Substitutions in a nanobody directed at a NusG-like protein

The target was a NusG-like N-terminal domain-containing protein from Deferribacter.

Target sequence: MQKRWRCIYCKPKSAKIAKFHLERAGYEVFHPLFKEKKRVAGKLNEVTSELFPNYLFVRFELEDYRLVKYTRGVSKVIMGENGEPAEVPEEIILSIKNQMKDGFVVLEKSFEKGEKVYITDGPFKGFEAIFLEEIKPKDRVLILLKTISGELKVEIDESYLQAKK

Starting nanobody, numbered sequentially along the chain: QVQLVESGGGLVQAGGSLRLSCAASGFDDDNAILWWYRQAPGKEREWVAAIYTRGIRAWYADSVKGRFTISRDNAKNTVYLQMNSLKPEDTAVYYCNVFVLDPGSRLFIYWGQGTQVTVSA

All structures and binding outcomes were computed, and none was measured.

The first candidate, bearing Tyr52 to Glu and Leu101 to Gly, was predicted to engage the target far less tightly than the starting design, which remained the template. In CDR2, Tyr52 had packed against the target's Leu51 and hydrogen-bonded to its backbone, while Leu101 in CDR3 had rested on the target's Phe52 and Tyr55. The candidate could not be placed reliably, but losing two large side chains from this hydrophobic patch was a plausible cause.

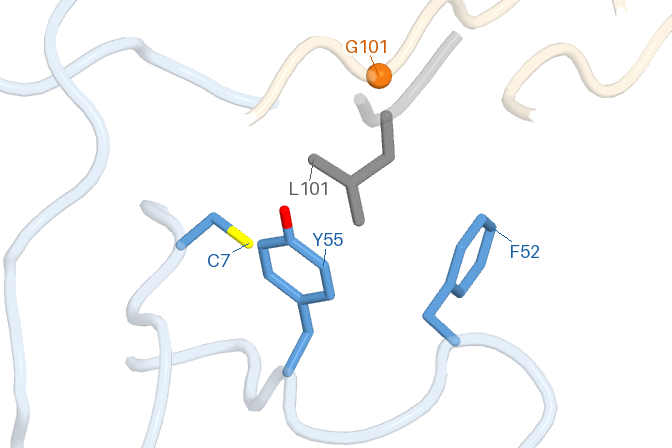
Leu101 to Gly, laid onto the template's pose near the target's Phe52 and Tyr55, with the old side chain gray, the new one orange and target residues blue. Only one of the repeated predictions is pictured each time, with dashes for its possible hydrogen bonds; the text follows the consensus of the predictions, so the two can differ.

The variant with Trp35 to Ile and Tyr52 to Phe, modelled in complex with the target, seemed no different as a binder and was not adopted. In CDR1, Ile35 kept the tryptophan's contact with the target's Ile92 but not with Ser95. Phe52, lacking a hydroxyl, gave up the hydrogen bond yet packed on the target's Leu51 and Phe52. Retained hydrophobic contact may have offset the losses.

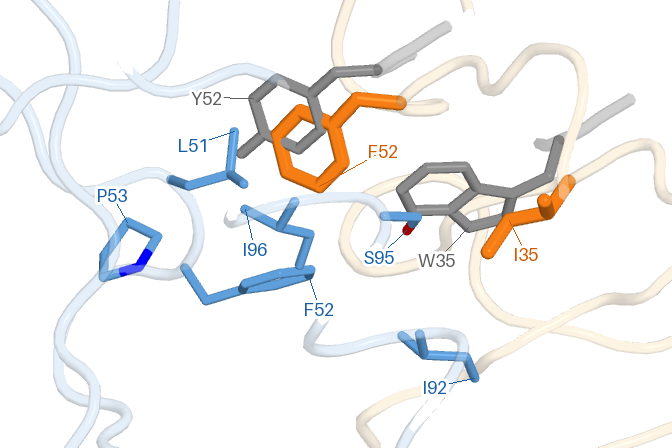
Tyr52 to Phe and Trp35 to Ile, with the target's Leu51, Phe52, Ile92 and Ser95.

Incorporating Leu101 to Arg and Arg106 to Ser was predicted to reduce affinity. No dependable pose emerged. Arg106 had only grazed the target's Ile78, so suspicion fell more on the charge introduced where Leu101 had met two aromatic rings.

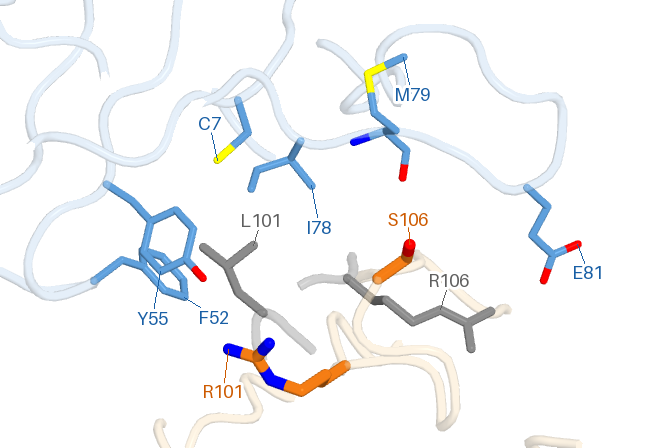
Leu101 to Arg and Arg106 to Ser, laid onto the template's pose near the target's Phe52, Tyr55 and Ile78.

The binder bearing Leu101 to Ile and Gly104 to Glu was expected to engage the target about as tightly as the template, which was retained. Ile101 preserved the packing on the target's Phe52 and Tyr55, suggesting that a similar aliphatic side chain sufficed. Glu104 lost the glycine's backbone hydrogen bond to the target's Lys76 and formed no salt bridge in its place.

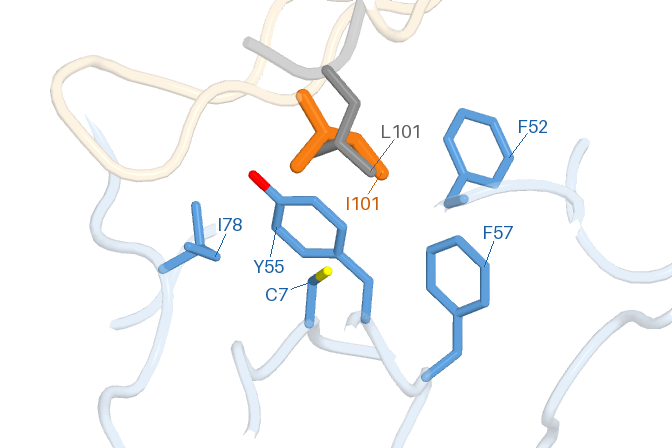
Leu101 to Ile, with the target's Phe52 and Tyr55.

The variant with Arg57 to Gly and Tyr110 to Arg appeared, in the model, a stronger binder and became the template. Gly57 surrendered a salt bridge with the target's Glu36 and packing on its Leu107, but the neighbouring Ile56 now settled against the target's Phe34 and Leu107. In CDR3, Arg110 formed a salt bridge with the target's Glu81, which the tyrosine had only brushed. Either the repacking of CDR2 or the new charge pair could have supplied the gain.

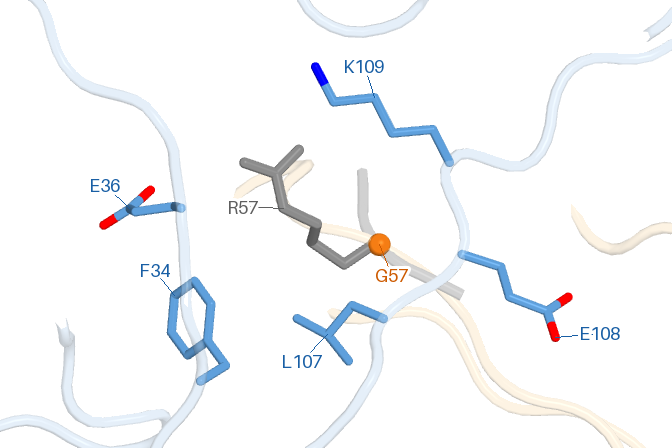
Arg57 to Gly, with the target's Phe34, Glu36 and Leu107.

Introducing Leu107 to Pro and Arg110 to Lys was computed to lower affinity. The binder's Leu107 had packed on the target's Ala86 and made a backbone hydrogen bond with Met79. Proline, which has no amide hydrogen, packed on Ile78 and Ala86 but lost that bond. The shorter Lys110 did not maintain the salt bridge, despite its positive charge.

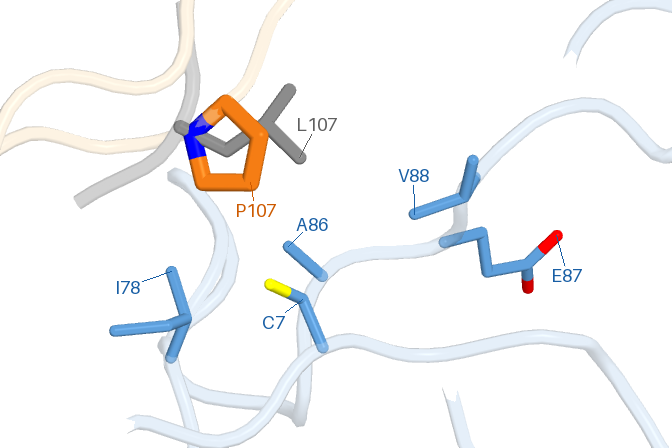
Leu107 to Pro, with the target's Ile78 and Ala86.

The binder carrying Phe99 to Val and Leu107 to Asn was predicted to hold the target less tightly than the template. In CDR3, Phe99 had spanned a hydrophobic cluster of the target's Phe52, Phe57, Val88 and Ile92, which the smaller valine scarcely reached. Asn107 exchanged the backbone bond with the target's Met79 for a hydrogen bond to Tyr55, and Ile56 lost its packing. The new polar contact apparently could not compensate.

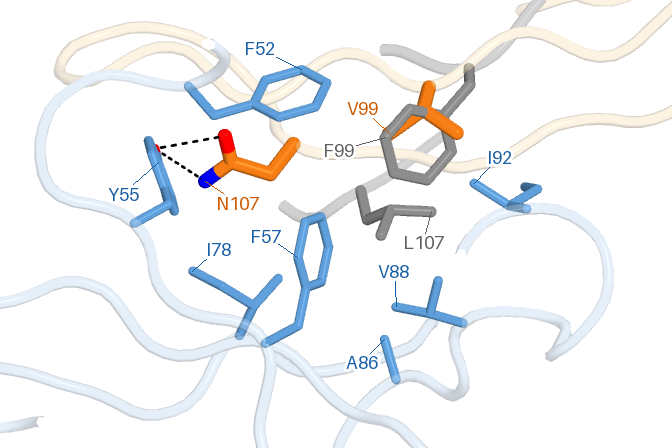
Leu107 to Asn and Phe99 to Val, with the target's Phe52, Tyr55, Phe57, Val88 and Ile92.

The variant with Phe99 to Ser and Arg110 to Glu, when modelled, seemed a far weaker binder. Its pose was uncertain, so any explanation was tentative. Serine would leave the hydrophobic cluster unfilled, and glutamate would face the like charge of the target's Glu81.

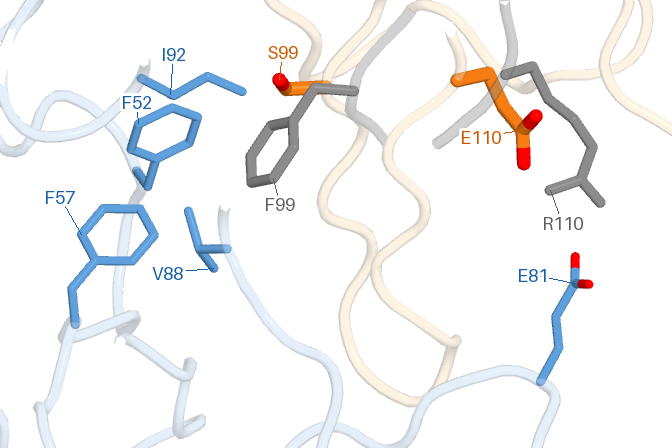
Phe99 to Ser and Arg110 to Glu, with the target's Phe52, Phe57, Glu81, Val88 and Ile92.

Incorporating Ile56 to Met and Pro103 to Met was predicted to leave affinity essentially unaltered, and the template stood. Met56 left the target's Phe34 and Leu107 and only skimmed Lys109, while Met103 lost the proline's marginal contact with the target's Tyr55. The packing of Ile56 thus seemed dispensable.

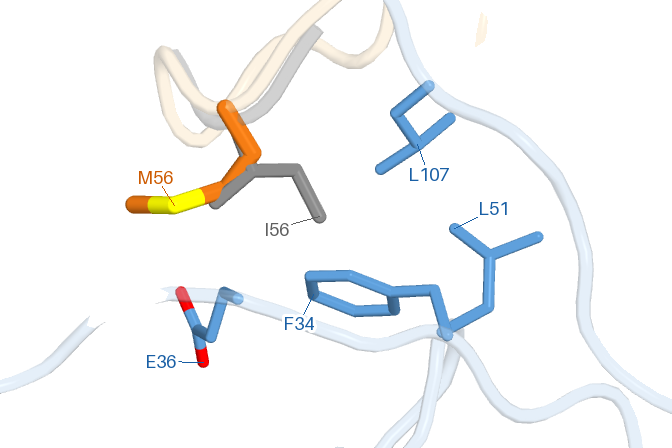
Ile56 to Met, with the target's Phe34 and Leu107.

The binder bearing Asn31 to Met and Ile33 to Val, both in CDR1, was expected to bind about as tightly as the template and was not kept. Met31 packed on the target's Phe52, Pro53 and Tyr55, which the asparagine had only approached, and Val33 preserved the isoleucine's contact with Phe52. The contacts did not explain why the added packing brought no benefit.

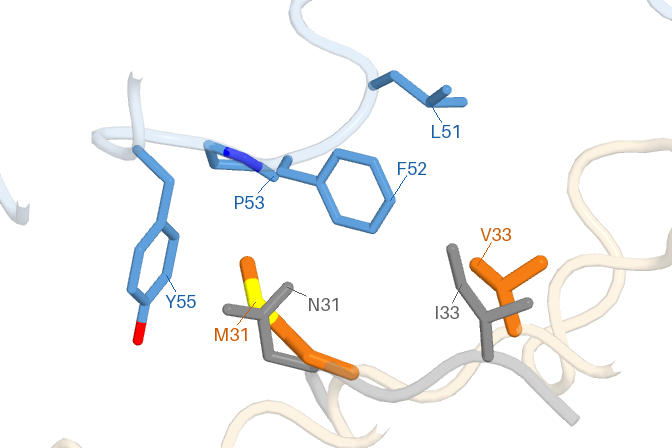
Asn31 to Met and Ile33 to Val, with the target's Phe52, Pro53 and Tyr55.

The variant with Phe99 to Tyr and Arg106 to Trp was, as modelled, a weaker binder. Of the target's hydrophobic cluster, Tyr99 retained only Ile92, perhaps because a hydroxyl was poorly accommodated there. Trp106 packed on the target's Gly80 and Glu81, improving on the arginine's faint contacts, but evidently without making up the loss.

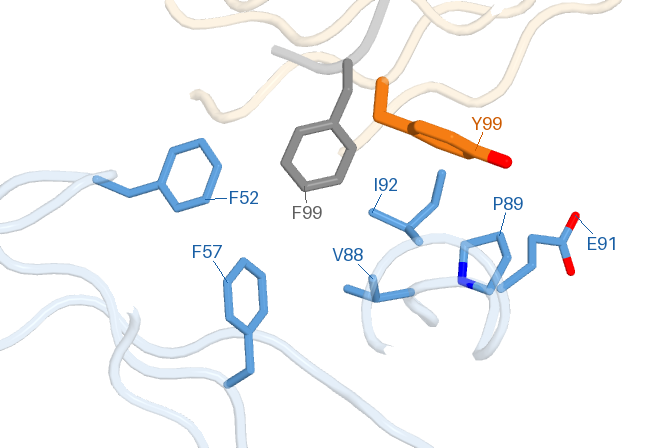
Phe99 to Tyr, with the target's Phe52, Phe57, Val88 and Ile92.

Introducing Phe99 to Thr and Leu107 to Phe was predicted to reduce affinity. Thr99 kept only a slight contact with the target's Ile92. Phe107 spread over the target's Ile78, Ala86 and Val88 but lost the backbone bond with Met79. Added bulk here apparently did not replace the ring at position 99.

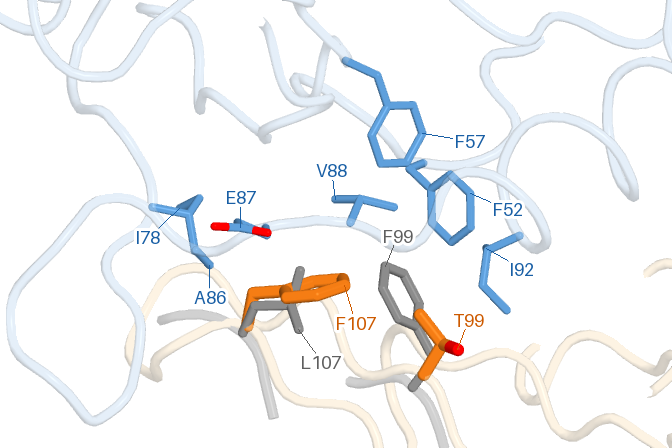
Leu107 to Phe and Phe99 to Thr, with the target's Ile78, Ala86, Val88 and Ile92.

The binder bearing Ile56 to Arg and Asp102 to Met was computed to engage the target more tightly than the template, and replaced it. Arg56 traded the isoleucine's packing for a salt bridge with the target's Glu115 and a backbone hydrogen bond with Ser110. Met102 lost the aspartate's backbone bond to the target's Tyr55 and made no lasting contact. Elsewhere, the binder's Ile33 reached the target's Ile96, and its Tyr37 hydrogen-bonded to Ser95. The arginine's new anchorage was the likelier cause, although it was not tested alone.

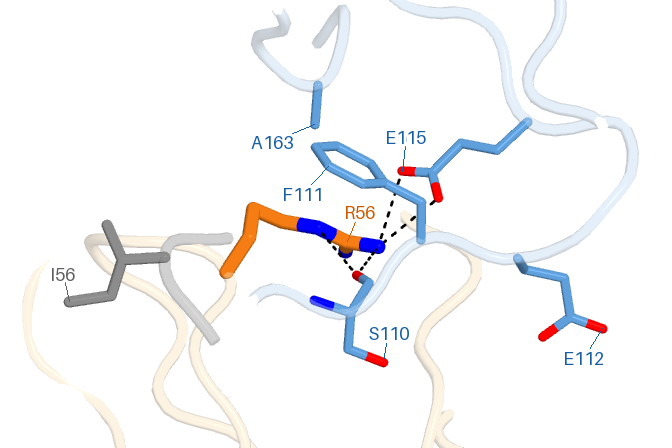
Ile56 to Arg, with the earlier binder laid onto the new pose near the target's Ser110 and Glu115.

The variant with Ala58 to Thr and Ser105 to Phe, modelled on the target, seemed a stronger binder and became the next template. Thr58 kept the alanine's backbone hydrogen bond with the target's Glu108. Whereas Ser105 had packed only on the target's Lys76, Phe105 covered Tyr9, Lys76 and Ile78 and formed a backbone bond with Met79. The binder's Leu107 regained its own bond with Met79, and Trp59 gained packing on the target's Leu51 and Val105. The ring plausibly helped by burying nonpolar surface and steadying CDR3.

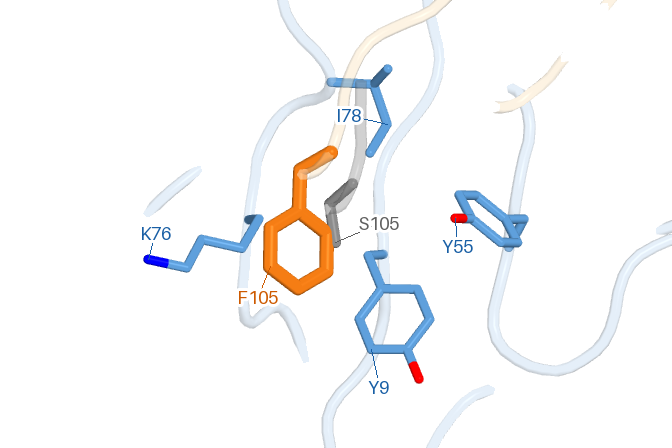
Ser105 to Phe, with the target's Tyr9, Lys76 and Ile78.

Incorporating Tyr52 to Phe and Gly57 to Ser was expected to lower affinity. The phenylalanine packed on the target's Leu51 and Phe52 but lost the tyrosine's hydrogen bond and its contact with Leu107. Ser57 packed on the target's Leu107, which glycine had only grazed. Since Tyr52 to Phe had been tolerated earlier, either the serine was unfavourable or the tyrosine mattered more in this template.

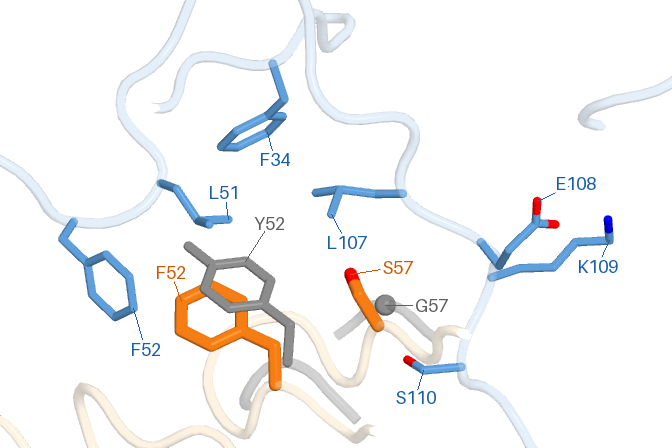
Tyr52 to Phe and Gly57 to Ser, with the target's Leu51, Phe52 and Leu107.

The binder carrying Leu101 to Pro and Phe105 to Arg was predicted to engage the target less tightly than the template. Pro101 still met the target's Phe52 and Tyr55. Arg105 kept the packing on the target's Tyr9 and Lys76 and added a hydrogen bond to Tyr9, but lost Ile78 and the backbone bond with Met79. The pose shifted, costing Trp59 some of its packing, and either substitution could have been responsible.

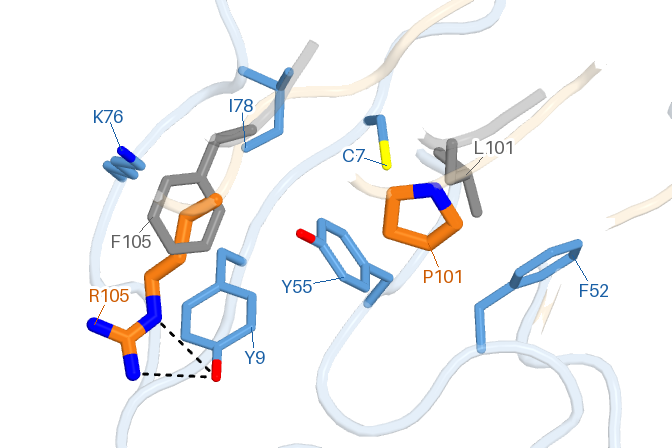
Phe105 to Arg and Leu101 to Pro, with the target's Tyr9, Phe52, Tyr55, Lys76 and Ile78.

The variant with Gly57 to Ile and Thr58 to Pro appeared, in the model, a far weaker binder. Ile57 packed on the target's Leu107 and Pro58 on its Lys109 and Ser110, but the backbone hydrogen bond with Glu108 disappeared, as did several contacts elsewhere. Proline's inability to donate that bond probably disrupted the pairing between CDR2 and the target strand.

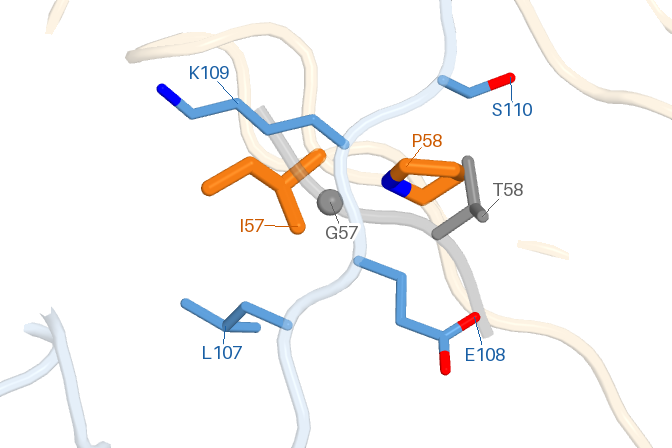
Thr58 to Pro and Gly57 to Ile, with the target's Leu107, Glu108, Lys109 and Ser110.

The best design therefore combined Ile56 to Arg, Arg57 to Gly, Ala58 to Thr, Asp102 to Met, Ser105 to Phe and Tyr110 to Arg. It had a confidently modelled interface and was predicted to bind far more tightly than the starting nanobody.

Final sequence: QVQLVESGGGLVQAGGSLRLSCAASGFDDDNAILWWYRQAPGKEREWVAAIYTRGRGTWYADSVKGRFTISRDNAKNTVYLQMNSLKPEDTAVYYCNVFVLMPGFRLFIRWGQGTQVTVSA

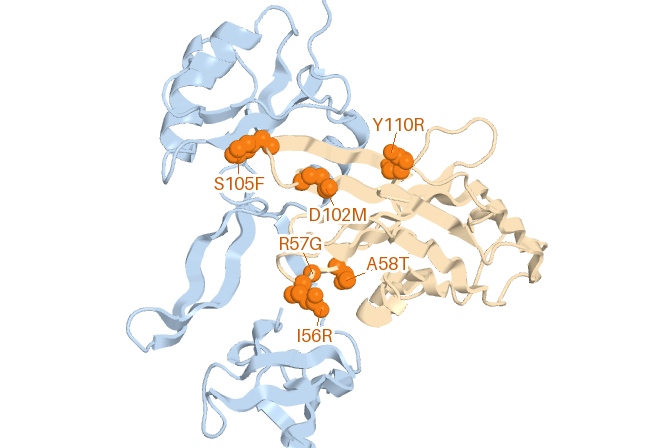
The final complex, with the target pale blue, the binder pale orange and the side chains that differ from the start as orange spheres.

Although all substitutions were made in pairs, the predictions favoured a recognisable arrangement. The hydrophobic surface around the target's Phe52 was best met by phenylalanine at binder position 99, leucine or isoleucine at 101 and an aromatic ring, preferably tyrosine, at 52. Phe105 suited the target's Tyr9, Lys76 and Ile78, and Leu107 its Ala86, with both backbones bonding to Met79. In CDR2, the predictions favoured arginine at 56 opposite the target's Glu115, glycine at 57, and alanine or threonine at 58 to preserve the backbone bond with Glu108. The binder's Trp59 packed alongside, while Trp35, Tyr37, Arg45 and Trp47 held the target helix bearing Glu91 and Ser95. Arginine was favoured at 110, although its salt bridge was not among the final contacts. The predictions argued against smaller or hydroxyl-bearing residues at 99, glycine or charge at 101, glutamate at 52 or 110, and proline at 58 or 107, where backbone hydrogen bonds were at stake.